User: How can a small helical binder cover a protein surface that mixes greasy patches with polar and charged side chains, without burying a polar group that has no partner? The target is a phage protein from Viridibacillus, possibly just one domain of it.

Target: MAITKTKTKCFNQFDQVQLKEMGLDEDYIFQTLAYMGNAAHQMAWATMTLHKAYDIPVEIKNEMLKMIQNISDVQELLRENRKRIIEEKAFDKIYFNQLDDMKNEILRC

Starting minibinder: GESDLSNSDFENKLFEIMVDQGKRQLEDFKAEKNPKEKQKGAEDFKQFMEAFASLFEDDDDVDSDKLDEFMEIIEEFFKL

Reply: The site is helical, with nonpolar residues such as the target's Ala44, Met48 and Leu65 alongside its His41, Gln75 and Arg79. The binder meets it mainly with its first two helices. All structures and effects here come from computer prediction, with nothing measured in a lab. Each step makes swaps in the parent, the best binder so far, and is compared with it.

User: What does F10H+K13R+D44F do?

Reply: The predicted effect is negative, so the parent stays. On the binder's first helix, Phe10 lies against the target's Thr47, His51, Lys61 and Leu65. Histidine gives up Thr47 and His51 while hydrogen bonding to Asn62. The new Arg13 bonds to the target's Gln69, and Phe44, on the second helix, only grazes the surface. Lost nonpolar contact may outweigh the new bonds, though no swap is tested alone.

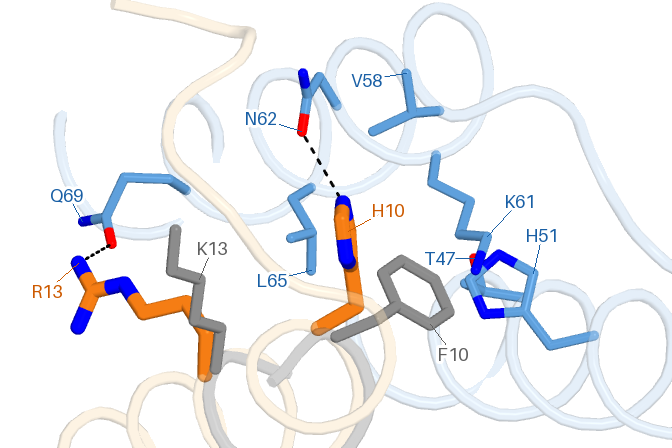
F10H and K13R near the target's Thr47, His51, Asn62, Leu65 and Gln69, with old side chains gray, new ones orange and target residues blue. Here and below, any dashes link polar atoms that lie close in one sampled model; the text counts only contacts that most of the models share.

User: And Q25R?

Reply: The predicted effect is neutral, and the swap is not kept. Gln25, on the binder's first helix, hydrogen bonds to the target's Gln75 and Arg79. Arginine instead rests against Gly37 and bonds to Asn38, apparently trading one set of partners for another of similar worth.

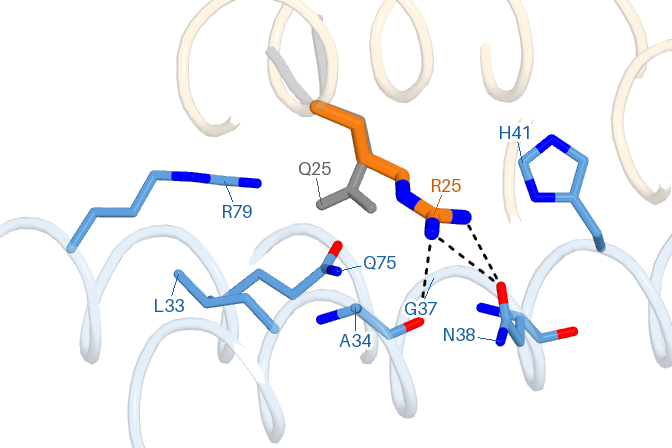
Q25R with the target's Gly37, Asn38, Gln75 and Arg79.

User: What about F45Y?

Reply: This swap is predicted to stabilize the complex, and it becomes part of the parent. The binder's Phe45, on the second helix, covers the target's Gly37 and His41. Tyrosine keeps both contacts and adds a hydrogen bond to His41. The likely advantage is a hydroxyl that finds a partner without sacrificing the ring's packing. Contacts also appear between binder Ile17 and target Ile68, and between binder Phe70 and target His41.

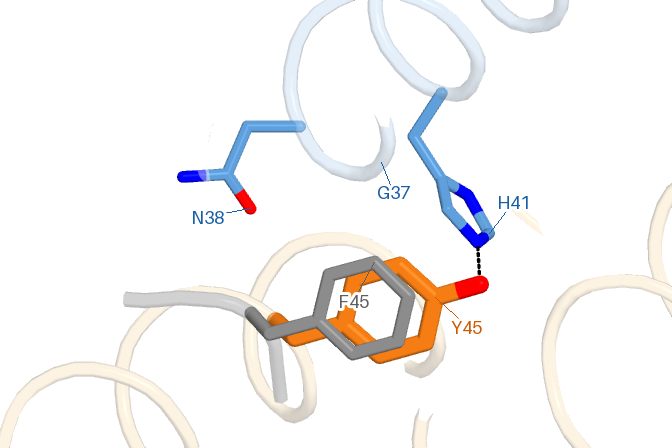
F45Y beside the target's Gly37, Asn38 and His41.

User: How does E11M fare?

Reply: Its predicted effect is negative, and it is dropped. Glu11, on the binder's first helix, touches the target's Met48 and His51 and hydrogen bonds to the histidine. Methionine retains only Met48, which suggests that a polar tip able to engage His51 is worth more here than extra greasiness.

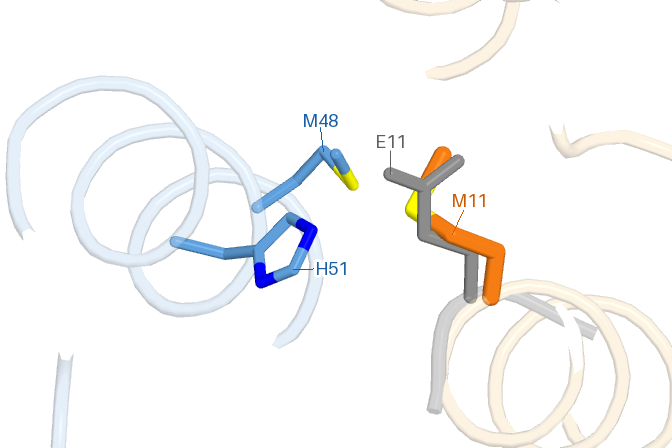
E11M with the target's Met48 and His51.

User: What happens with Q21N+R24K+D44E?

Reply: Together they are predicted to stabilize the complex, and all three join the parent. On the binder's first helix, the shorter Asn21 preserves glutamine's hydrogen bonds to the target's Ser72 and Gln75. Lys24 keeps the salt bridge to the target's Glu76 while avoiding arginine's close approach to the like-charged Arg79. On the second helix, Glu44 is long enough to hydrogen bond to the target's Asn38, which aspartate only brushes. Less repulsion and better reach are both plausible, but the credit belongs to the set.

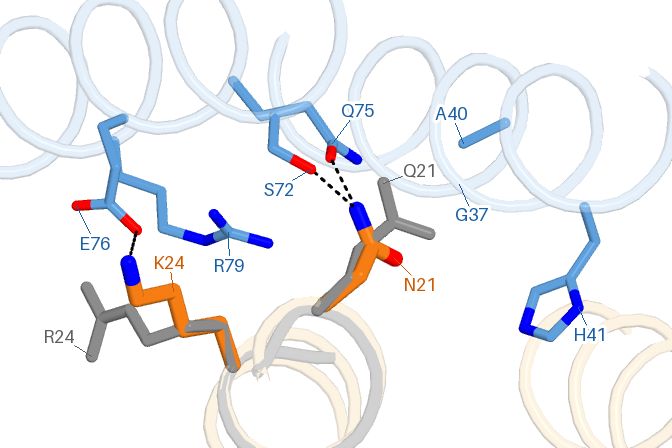
Q21N and R24K near the target's Ser72, Gln75, Glu76 and Arg79.

User: What does F48N do?

Reply: It is predicted to destabilize the complex, so phenylalanine stays. The binder's Phe48, on the second helix, spreads over the target's Asn38, His41 and Gln42. Asparagine bonds to Asn38 and still touches His41 but misses Gln42. Even these polar neighbours seem better served by a broad ring.

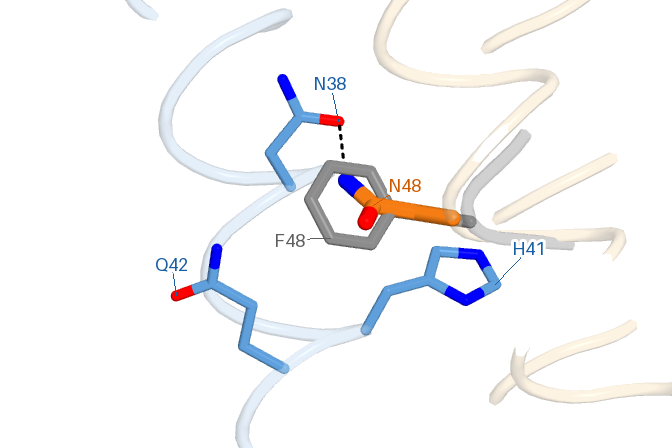
F48N against the target's Asn38, His41 and Gln42.

User: And S3E?

Reply: Essentially no change is predicted, and the parent stands. Ser3, in the binder's opening loop, has no stable target contact, and glutamate merely skims the target's Val58. The position is probably too peripheral to matter much.

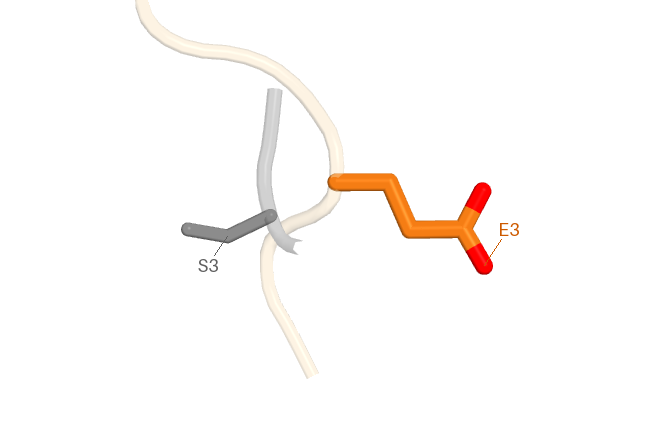
S3E, with no target residue close enough to be drawn.

User: How about E2F+N7D+A51M?

Reply: The predicted effect is negative, and none is kept. Phe2 brings a previously unengaged part of the binder's opening loop to the target's Asn62. Asp7, on the first helix, keeps contact with the target's His51 and adds a salt bridge to Lys61. Met51, on the second, leans on the target's Trp45, which alanine hardly reaches. However, the binder's Lys13 and Ile17 both leave the target's Leu65, so the gains may come at the cost of existing packing.

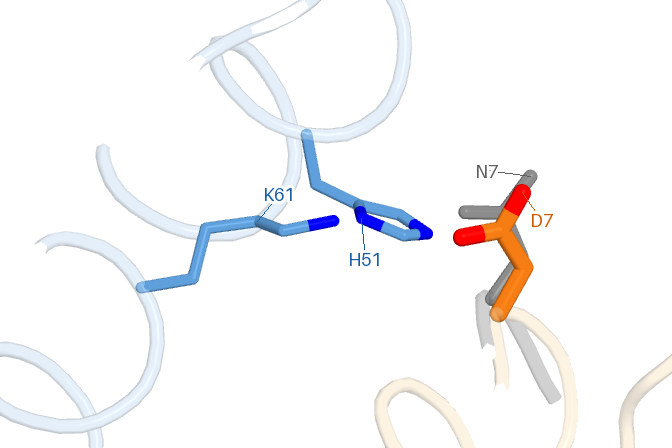
N7D beside the target's His51 and Lys61.

User: What comes of Y45E+F48I+F52Q?

Reply: These are predicted to destabilize the complex strongly and are discarded. The binder's second helix loses three aromatic rings. Glu45 still bonds to the target's His41 but uncovers Gly37, and Ile48 loses the target's Asn38. Gln52 bonds to the target's His41 backbone and stays by Trp45 but leaves Ala44. Hydrogen bonds seem a poor substitute for so much ring surface, though each swap's share is unknown.

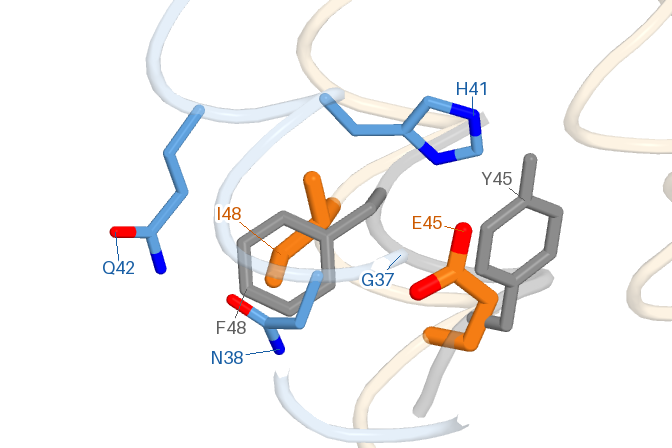
Y45E and F48I with the target's Gly37, Asn38, His41 and Gln42.

User: What about M18I?

Reply: The predicted effect is negative, leaving Met18 in the binder's first helix. Both side chains touch the target's Ala40, His41 and Ala44, so their partners do not explain the difference. Flexible methionine may fit better than branched isoleucine. Binder Glu44 also loses its bond to target Asn38.

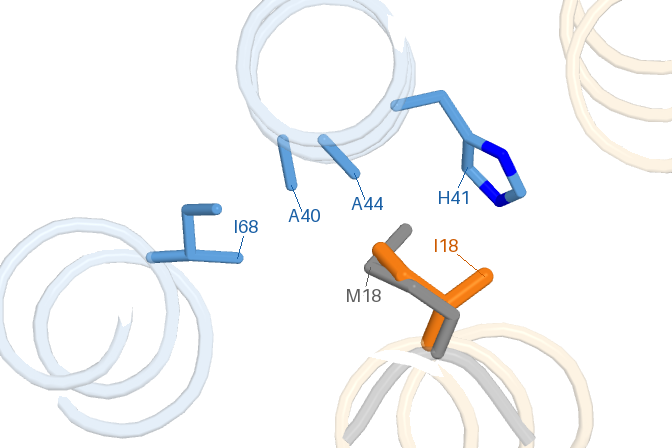
M18I near the target's Ala40, His41 and Ala44.

User: And F48D?

Reply: Aspartate here is predicted to destabilize the complex and is not adopted. Of the ring's target partners, Asn38, His41 and Gln42, only His41 remains. As with asparagine, a short polar side chain probably covers too little, and this one also brings a charge that is costly to shield from water.

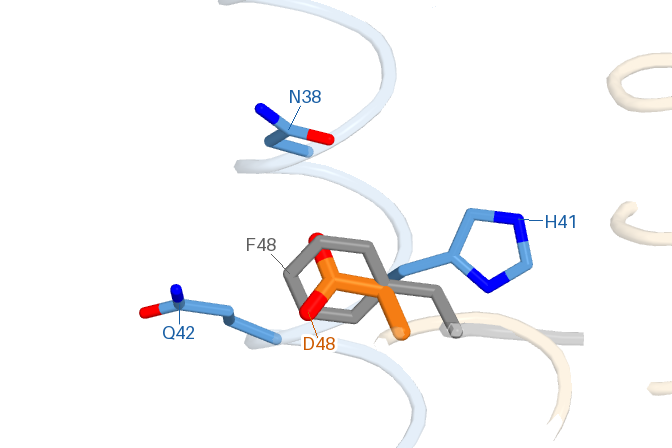
F48D with the target's Asn38, His41 and Gln42.

User: What is the result of M18N+F52Y+F70S?

Reply: The predicted effect is strongly negative, so the parent is unchanged. The binder's Asn18 bonds to the target's His41 but abandons Ala40 and Ala44. Ser70, on the third helix, loses phenylalanine's contact with that histidine, while Tyr52 keeps the target's Ala44 and Trp45. Stripping nonpolar cover from around His41 is a plausible cause, though the swaps cannot be judged separately.

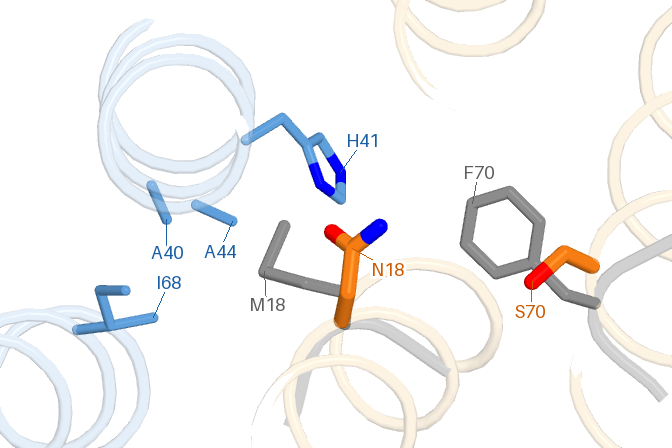
M18N and F70S near the target's Ala40, His41 and Ala44.

User: How does D59Y do?

Reply: A large destabilization of the complex is predicted, and the swap is left out. Asp59, in the loop after the binder's second helix, only brushes the target's Met48 in this parent. Tyrosine settles against the target's Lys52, while binder Glu44 loses its bond to target Asn38. These shifts hardly explain so large an effect, but the loop may prefer a small acidic residue near that lysine.

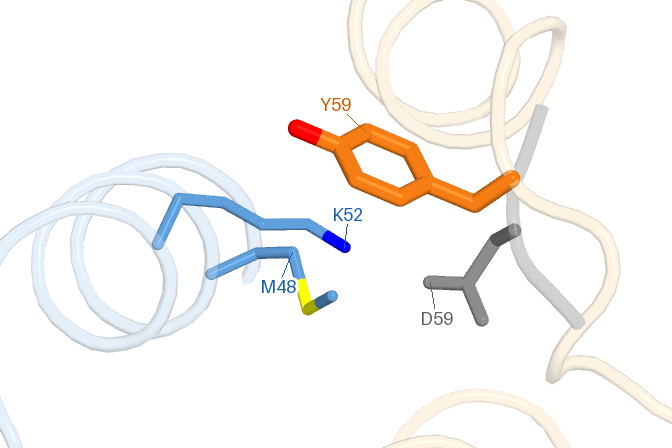
D59Y beside the target's Met48 and Lys52.

User: What about S3E+I17M+Q25S?

Reply: The combination has a negative predicted effect and is set aside. The binder's Glu3 finds no lasting partner, and Met17, on the first helix, matches isoleucine's contacts with the target's Leu65, Ile68 and Gln69. Ser25 loses the hydrogen bonds to the target's Gln75 and Arg79, and the salt bridge from binder Lys24 to target Glu76 disappears. Unlike arginine, serine makes no replacement bond, which may contribute.

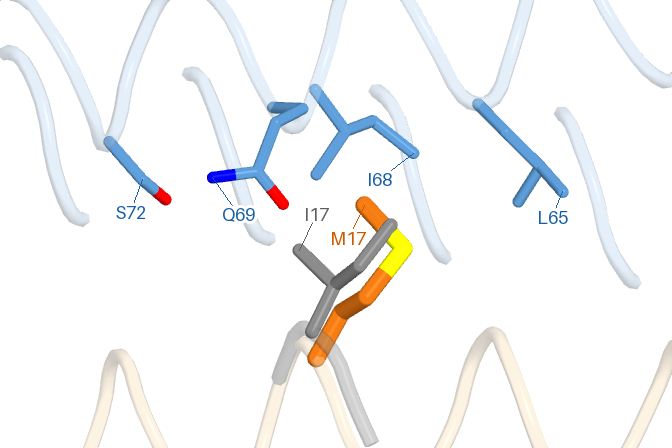
I17M among the target's Leu65, Ile68, Gln69 and Ser72.

User: And K13I+K24L+Q25T?

Reply: This set is predicted to destabilize the complex severely and is not carried forward. The binder's Ile13 touches the target's Leu65 as lysine does. Leu24 trades the salt bridge with the target's Glu76 for contact with Arg79, and Thr25 no longer bonds to Gln75 or Arg79. Binder Ile17 also slips off target Leu65 and Ile68. Both lost polar pairing and looser packing could be responsible.

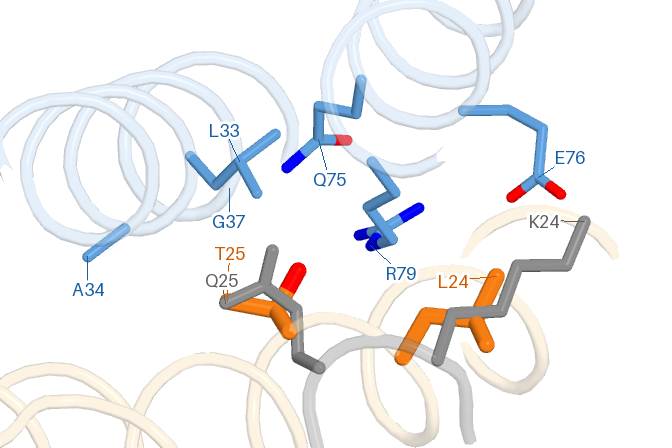
K24L and Q25T near the target's Gln75, Glu76 and Arg79.

User: What does I17K+M49H+A51W do?

Reply: Its predicted effect is large and negative, so the parent remains. The binder's Lys17 bonds to the target's Gln69 but brings a charge beside nonpolar Leu65 and Ile68. On the second helix, His49 keeps methionine's contact with the target's His41, and Trp51 reaches the target's Trp45. Binder Met18 and Tyr45 lose target Ala40 and Gly37 respectively. The charge or the added bulk may unsettle the fit, but neither is isolated.

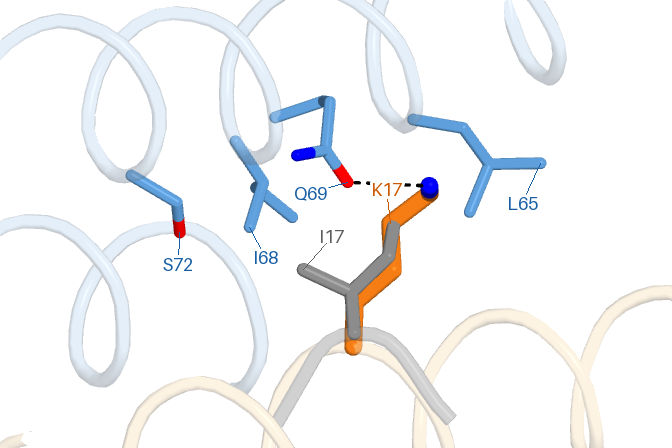
I17K with the target's Leu65, Ile68 and Gln69.

User: How about M49L?

Reply: Leucine is predicted to destabilize the complex, and the binder keeps Met49. Either residue touches the target's His41, but with leucine, binder Phe70 loses that histidine, and binder Ile17 and Leu55 lose target Ile68 and Thr49 respectively. The branched side chain may disturb how the helices sit together.

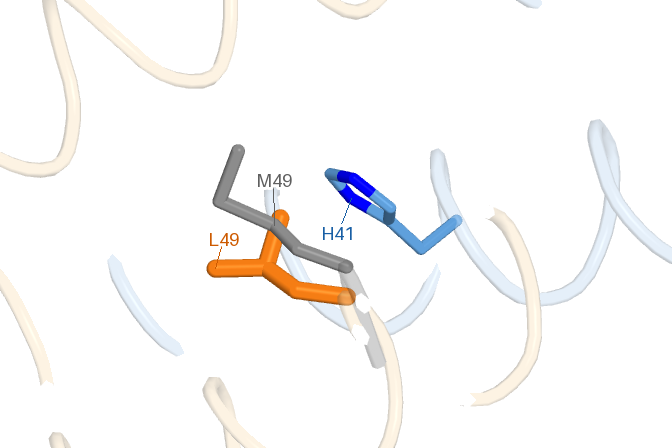
M49L next to the target's His41.

User: And D59F?

Reply: The predicted effect is strongly negative, and the binder's Asp59 stays. Phenylalanine reaches the target's Met48, His51 and Lys52, much more than aspartate does. Yet binder Ile17, Glu44 and Leu55 lose target Leu65, Asn38 and Thr49 respectively. Taken with tyrosine, this suggests that a ring in this loop, or the loss of the acid, costs more than the added contact repays.

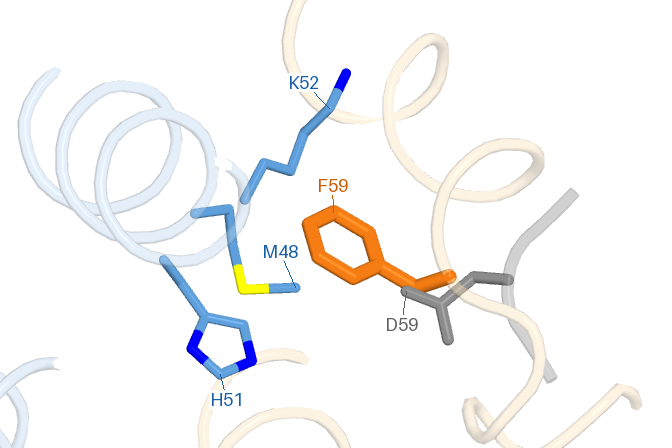
D59F against the target's Met48, His51 and Lys52.

User: Which design is best overall, and what does this target want?

Reply: The best carries F45Y and Q21N+R24K+D44E. It is predicted to form a far more stable complex than the start, with a confidently modelled interface.

Final minibinder: GESDLSNSDFENKLFEIMVDNGKKQLEDFKAEKNPKEKQKGAEEYKQFMEAFASLFEDDDDVDSDKLDEFMEIIEEFFKL

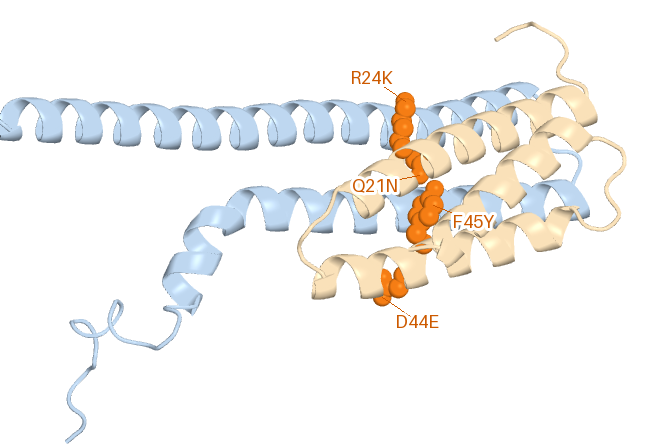
The whole final complex, with the target pale blue, the binder pale orange and the side chains that differ from the start as orange spheres.

The predictions favor close nonpolar cover around the target's His41, supplied by the binder's Met18, Tyr45, Phe48, Met49 and Phe70. Tyr45 combines a ring with a hydrogen bond, position 48 prefers its ring to small polar residues, and both methionines beat the branched replacements tried singly. The binder's Phe10, Leu14, Ile17 and Phe52 extend the cover toward the target's Trp45, Met48 and Leu65, though none is tested alone.

Around that core, the predictions favor polar side chains that reach a partner. These pair binder Glu11 with target His51, Asn21 with Ser72 and Gln75, Lys24 with Glu76, and Glu44 with Asn38, the latter three supported as a group. Binder position 25 accepts glutamine or arginine, while sets that shorten it fare worse.

They disfavor aromatic rings at binder position 59, stripping the rings from the second helix, and gaining new contacts at the expense of existing packing.